Designing a nanobody against a DinB family protein

The target was a DinB family protein from a Chloroflexota bacterium: MTPEIETYSKYIRKQIADVHAALKGLSEEQLNQRPDVPGANSGYVIATHVLGNARAWVLGIVCGQPLRRDRPGEFAAAGTYEELGKAACALSGEIDAALAVLDRSTLNDRFMPPQELWGEGEAQEITRREGLAHVLEHASMHLWQIQLTLDLISQG

The starting nanobody, numbered sequentially and not by an antibody scheme, was: QVQLQESGGGLVQAGGSLRLSCAASGSDIDGFIMDWDRQAPGKQRELVATIGSFGFIKYADSVKGRFTISRDNAKNTVYLQMNSLKPEDTAVYYCNAENVTGADEVLDYWGQGTQVTVSS

Backbone model:
Amino acid sequence: MTPEIETYSKYIRKQIADVHAALKGLSEEQLNQRPDVPGANSGYVIATHVLGNARAWVLGIVCGQPLRRDRPGEFAAAGTYEELGKAACALSGEIDAALAVLDRSTLNDRFMPPQELWGEGEAQEITRREGLAHVLEHASMHLWQIQLTLDLISQG
Amino acid sequence: QVQLQESGGGLVQAGGSLRLSCAASGSDIDGFIMDWDRQAPGKQRELVATIGSFGFIKYADSVKGRFTISRDNAKNTVYLQMNSLKPEDTAVYYCNAENVTGADEVLDYWGQGTQVTVSS
């Protein structure tokens, strides 16, 4: 693994770990509770969505593995802290293994991602490097969202 | 294998301060989520503070504004600065390291604990 790709793997896996850790200590009820704000998501949903995005973008889009994504299911999810931990651990191992064999010479190749793995809107041509940067940006944004969500739940 | 050693506990009067340290050996904690937990006599262990691998921080409501968790990855050490101590803070304080970056299981390590006693 090159230093650049190793850095992506390290920081993506750290973000996944932090998203899971942000939910530590919640009761199962709190973990699956939506704040009293229209359209708000529970901590469990947000974390599930972060894992779904990282899987789709790192393994599917950047590394080219054949995947299907149930994005609507991510926003309907519920479960336990332990289930999230197992999912995070498994995904982190898969990300490290996939990035270990990624060819650095392809990082700037432009390609059209599969529409079904793309988030909202029409898929756009990107580079693999841009795909990896997106995962970091996405995870960081949602980590802050989780923290705000928990503050809202604790206030009632 | 990670070994965690807490230090810095002791007896302090209410309103006082203590700083706990958790020194890790056997592995680099850079990728670990680090916690301080506490257990008072006759009570269940409770989470006090969490610090993520990027420095994300979370506190129990009972200690917000009084306690500060920090990490120094270069020294392989996590700290808990405890200010404005109350008798209710009396407990054994435990350091925990958790790593979810493994391939097939969550790695979870605990220290032996350090006693904090706050006199009225």

All structures and effects described here were computed, not measured by experiment.

1. From what the model says, combining D to T at position 30, G to Q at position 31 and K to S at position 58 likely diminished binding relative to the starting nanobody, which remained the reference. In CDR1, D30 had formed salt bridges with target K10 and K14, while G31 only grazed K14. In CDR2, K58 had hydrogen bonded to the target backbone at A22 and K24. Threonine lacks the charge and serine the reach to do the same, but the variant could not be placed reliably, and no substitution could be singled out.

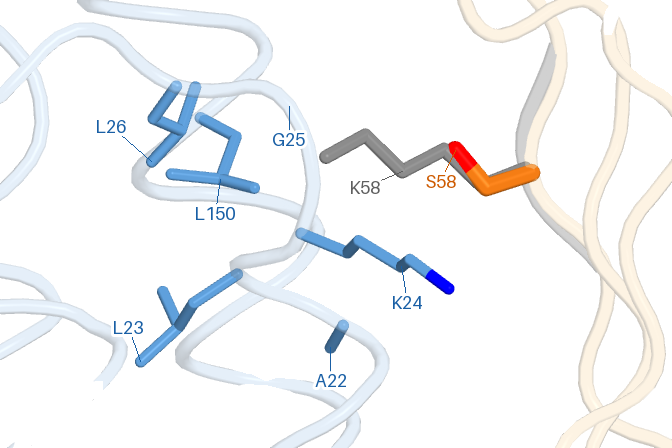
K to S at position 58, overlaid on the earlier pose near target A22 and K24, with the old side chain gray, the new one orange and target residues blue. Only one of the repeated predictions is pictured each time, with dashes for its possible hydrogen bonds; the description keeps to bonds found in a majority of the models.

2. It would seem that G to D at position 52 left predicted affinity lower than the reference's. This CDR2 glycine had sat just within reach of target D18. No dependable structure emerged, but an aspartate there plausibly added both crowding and repulsion between like charges.

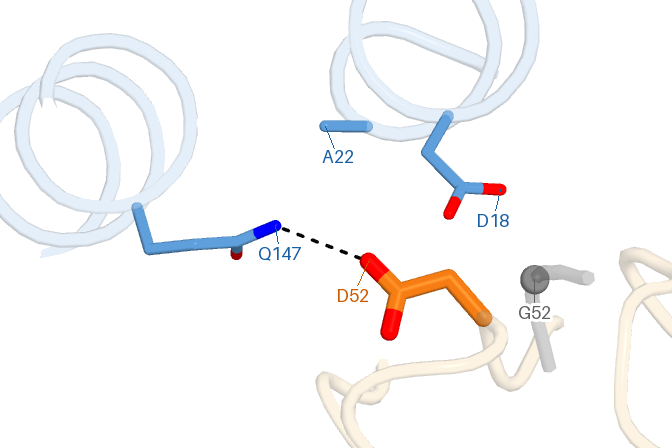
G to D at position 52, with target D18, A22 and Q147.

3. The variant with V to T at position 106 was predicted to engage the target less strongly than the reference did. In CDR3, V106 had rested against target G85. Threonine is similar in size but trades a methyl for a hydroxyl, so this spot may prefer a nonpolar surface, although the variant's pose was too uncertain to check.

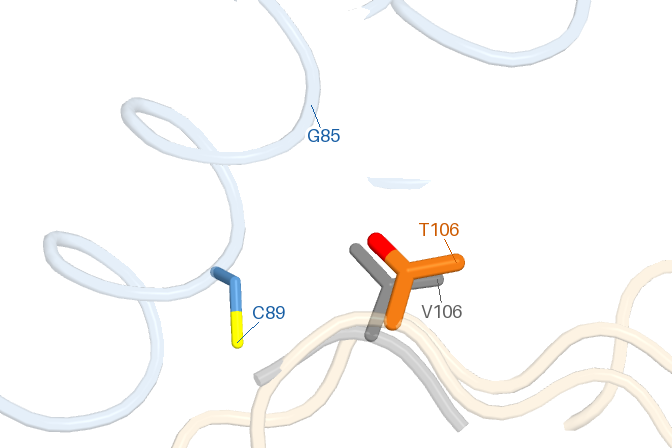
V to T at position 106, with target G85 and C89.

4. According to the model, I to M at position 33, F to D at position 56 and K to S at position 58 together likely weakened binding. In the reference, binder I33 lay against target A17 and A21, and binder F56 against target A22, L143 and Q147. The new complex could not be modelled with confidence. A charge on that largely nonpolar patch, a floppier side chain at 33 or the loss of K58's hydrogen bonds could each have contributed.

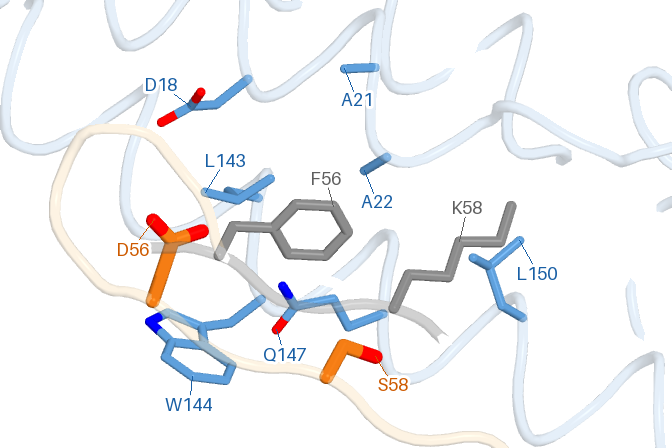
F to D at position 56 and K to S at position 58, with target A22, L143, Q147 and L150.

5. It would seem that F to W at position 54, A to T at position 103 and E to L at position 105 jointly lowered predicted affinity. F54 in CDR2 had nestled against target Y11, K14 and Q15, with its backbone hydrogen bonded to D18. The two CDR3 residues had only skimmed the target around C89. Tryptophan may have been too bulky, but without a reliable pose or separate tests, the cause stayed open.

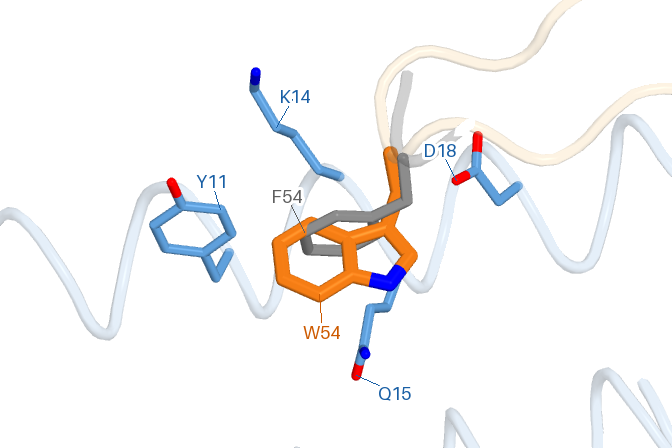
F to W at position 54, with target Y11, K14, Q15 and D18.

6. With D to Y at position 30, the binder was computed to engage the target less strongly than the reference. A neutral ring cannot replace the aspartate's salt bridges to target K10 and K14. The variant's own contacts were uncertain, but this result, consistent with design 1, suggested that the negative charge was useful.

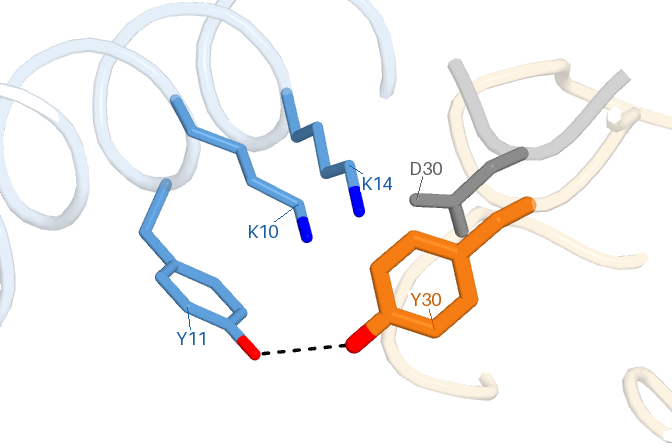
D to Y at position 30, with target K10, Y11 and K14.

7. From what the model says, D to L at position 104 likely had little effect on binding, and it was not kept. The CDR3 aspartate had only brushed target C89, and the leucine found no consistent partner. A hydrophobic side chain presumably offered nothing where it had no surface to cover.

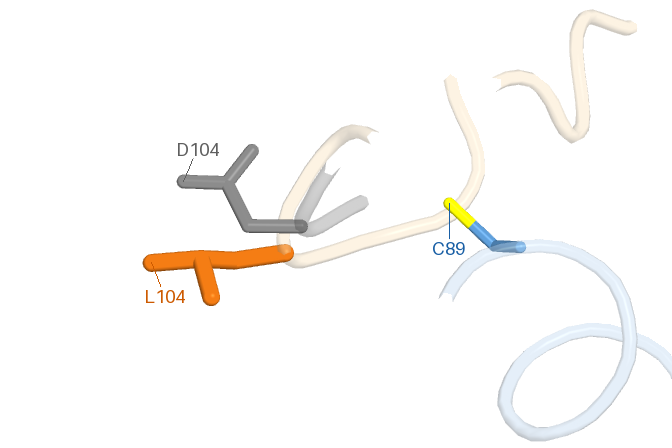
D to L at position 104, with target C89.

8. It would seem that F to L at position 54 left predicted affinity far higher, and this design became the reference. Leucine kept the contacts with target Y11, K14 and Q15 and the backbone hydrogen bond to D18. Elsewhere, binder F56 gained packing against target D18, and binder V100 against target A88. Since position 54 had the same partners as before, its contacts alone did not explain so large a gain. A smaller, still hydrophobic side chain may have let the nanobody settle better against the helix.

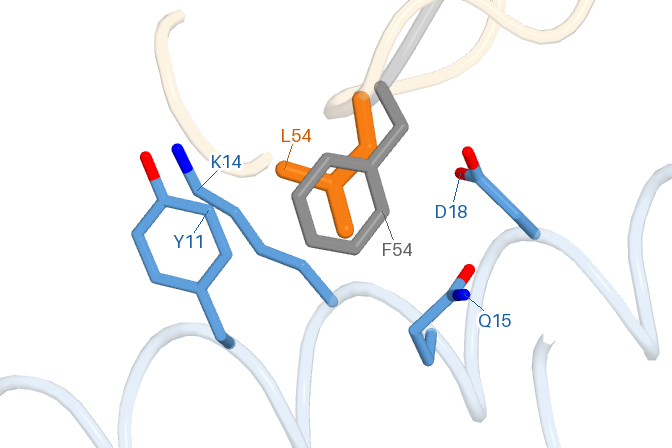
F to L at position 54, with target Y11, K14, Q15 and D18.

9. The variant with K to I at position 58 was expected to bind less strongly than the new reference. Isoleucine packed against target L150 but gave up lysine's hydrogen bonds to the backbone of A22 and K24. The surrounding contacts shifted too: binder F56, I57 and K64 gained interactions with target A21, Q147 and D151, respectively, while binder F56, E98 and V100 lost interactions with target Q147, Y81 and A88. The gains apparently did not cover the losses, perhaps because lysine helped anchor the binder at the end of the target helix.

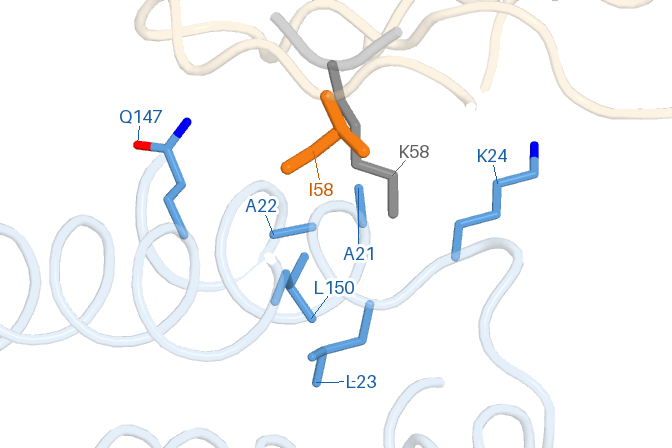
K to I at position 58, with target A22, K24 and L150.

10. By the model's account, L to T at position 54 likely diminished binding. Threonine kept the backbone bond to target D18 and added packing and a side-chain hydrogen bond there, but no longer reached target Y11. Binder D30 and K64 gained polar contacts, while binder N96 and E98 lost hydrogen bonds to target K24 and Y81, and binder V106 came away from target G85. Hydrophobic coverage of Y11 seemed to be worth more than extra hydrogen bonding.

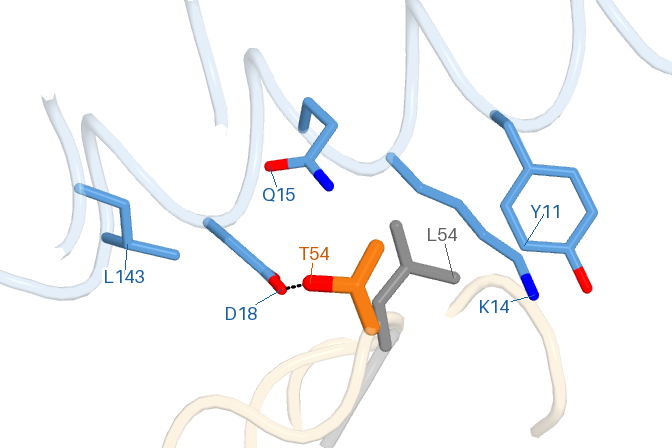
L to T at position 54, with target Y11, K14, Q15 and D18.

11. It would seem that F to Y at position 56 left predicted affinity higher, and it joined L54 in the reference. The ring still lay against target D18, A22 and L143 and now also met A21. Packing against target Q147 became a hydrogen bond, and the residue's backbone bonded to D18. Binder I33 and E98 also picked up contacts with target H20, as did binder V100 with target G85. Tyrosine probably suited this site because it could cover the nonpolar patch while offering a hydroxyl to the glutamine beside it.

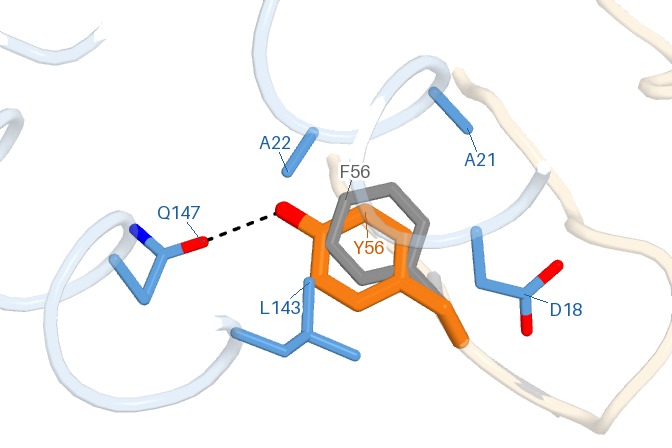
F to Y at position 56, with target D18, A21, A22, L143 and Q147.

12. The variant with V to P at position 106 was predicted to engage the target about as strongly as the reference, which stayed unchanged. Proline extended the contact from target G85 to K86 and C89, but binder V100 lost its packing against G85. The two effects may have cancelled.

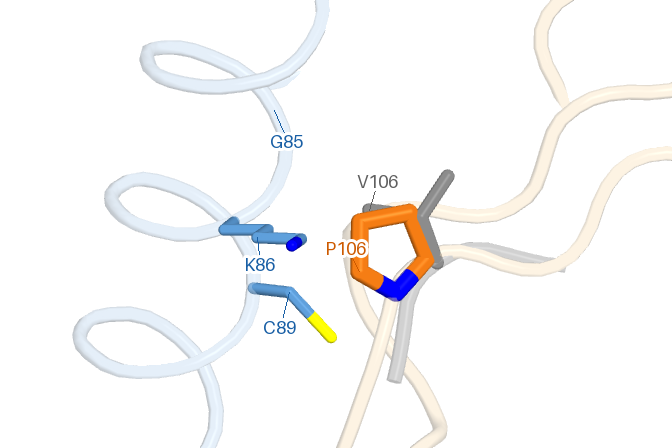
V to P at position 106, with target G85, K86 and C89.

13. From what the model says, Y to W at position 56 likely diminished binding by a large margin. No trustworthy pose was available to show why. The larger indole may not have fitted among target A21, A22 and L143, and it lacks the hydroxyl that tyrosine had offered to target Q147.

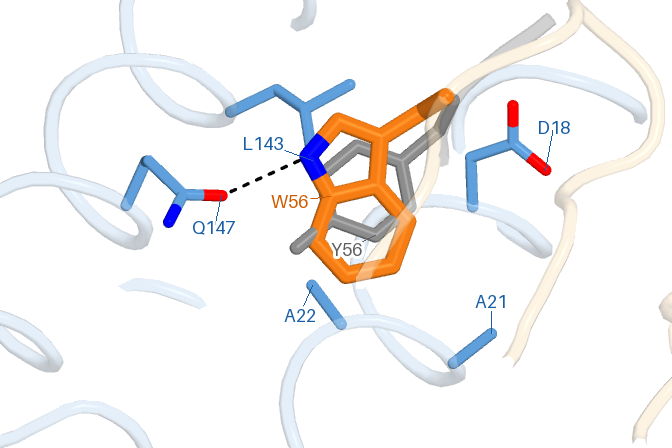
Y to W at position 56, with target A21, A22, L143 and Q147.

14. It would seem that S to P at position 53, V to P at position 106 and L to E at position 107 together raised predicted affinity, and all three entered the reference. In CDR2, S53 had hydrogen bonded to target D18 and the backbone of K14. Proline gave up those bonds, stayed against K14 and added packing on target A17, while binder T50 gained contact with target A21. P106 again covered target G85, K86 and C89, and neither residue at 107 held a lasting contact. Proline at 53 may have stiffened the loop in a useful shape. However, only P106 had been tested alone, with little effect, so the gain could not be assigned to one substitution.

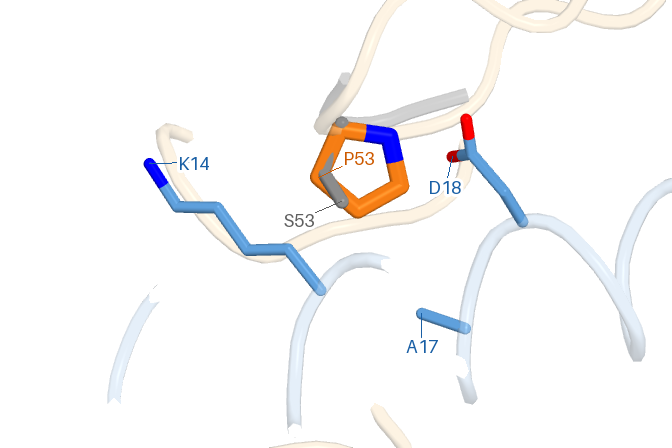
S to P at position 53, with target K14, A17 and D18.

15. The variant with T to Q at position 50 was modelled as engaging the target less strongly than the reference. This CDR2 glutamine kept threonine's packing against target A21 and added a hydrogen bond to its backbone, so the contacts did not explain the drop. One possibility was the cost of holding a longer, more flexible side chain in place.

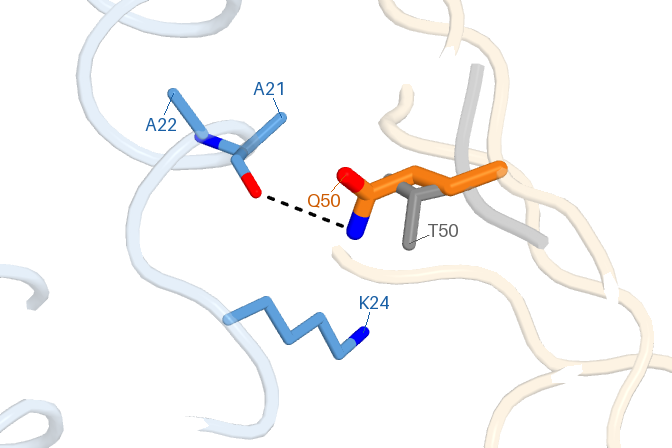
T to Q at position 50, with target A21, A22 and K24.

Design 14 was the best overall, with far better predicted binding than the start and a confidently modelled interface. It carried P53, L54, Y56, P106 and E107: QVQLQESGGGLVQAGGSLRLSCAASGSDIDGFIMDWDRQAPGKQRELVATIGPLGYIKYADSVKGRFTISRDNAKNTVYLQMNSLKPEDTAVYYCNAENVTGADEPEDYWGQGTQVTVSS

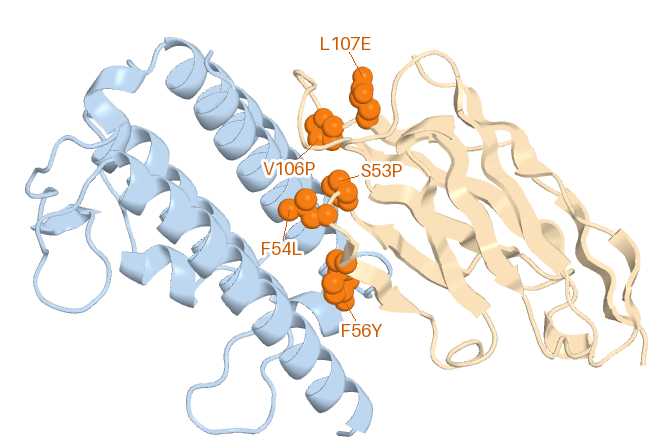
The whole final complex, with the target pale blue, the binder pale orange and the side chains that differ from the start shown as orange spheres.

For this target, the predictions favored a CDR2 fitted closely to the helix running through target Y11 to A22. That meant a medium-sized hydrophobe, leucine, at binder position 54, tyrosine at 56 to combine packing with a bond to target Q147, and lysine at 58 to reach the target backbone. The binder backbone at 54 to 56 hydrogen bonded to target D18. An acidic residue at 30, facing target K14, and a nonpolar valine or proline at 106 were also preferred, while proline at 53 was supported only in combination.

The final model also placed binder D35, N96 and E98 around target K24, with binder I33 and V100 against target A17 and H20 and binder T101 against target R13, though none of these was tested alone. The predictions argued against aspartate at 52, threonine at 54 or 106, tryptophan at 56 and glutamine at 50, and against assuming that an added hydrogen bond makes a better design.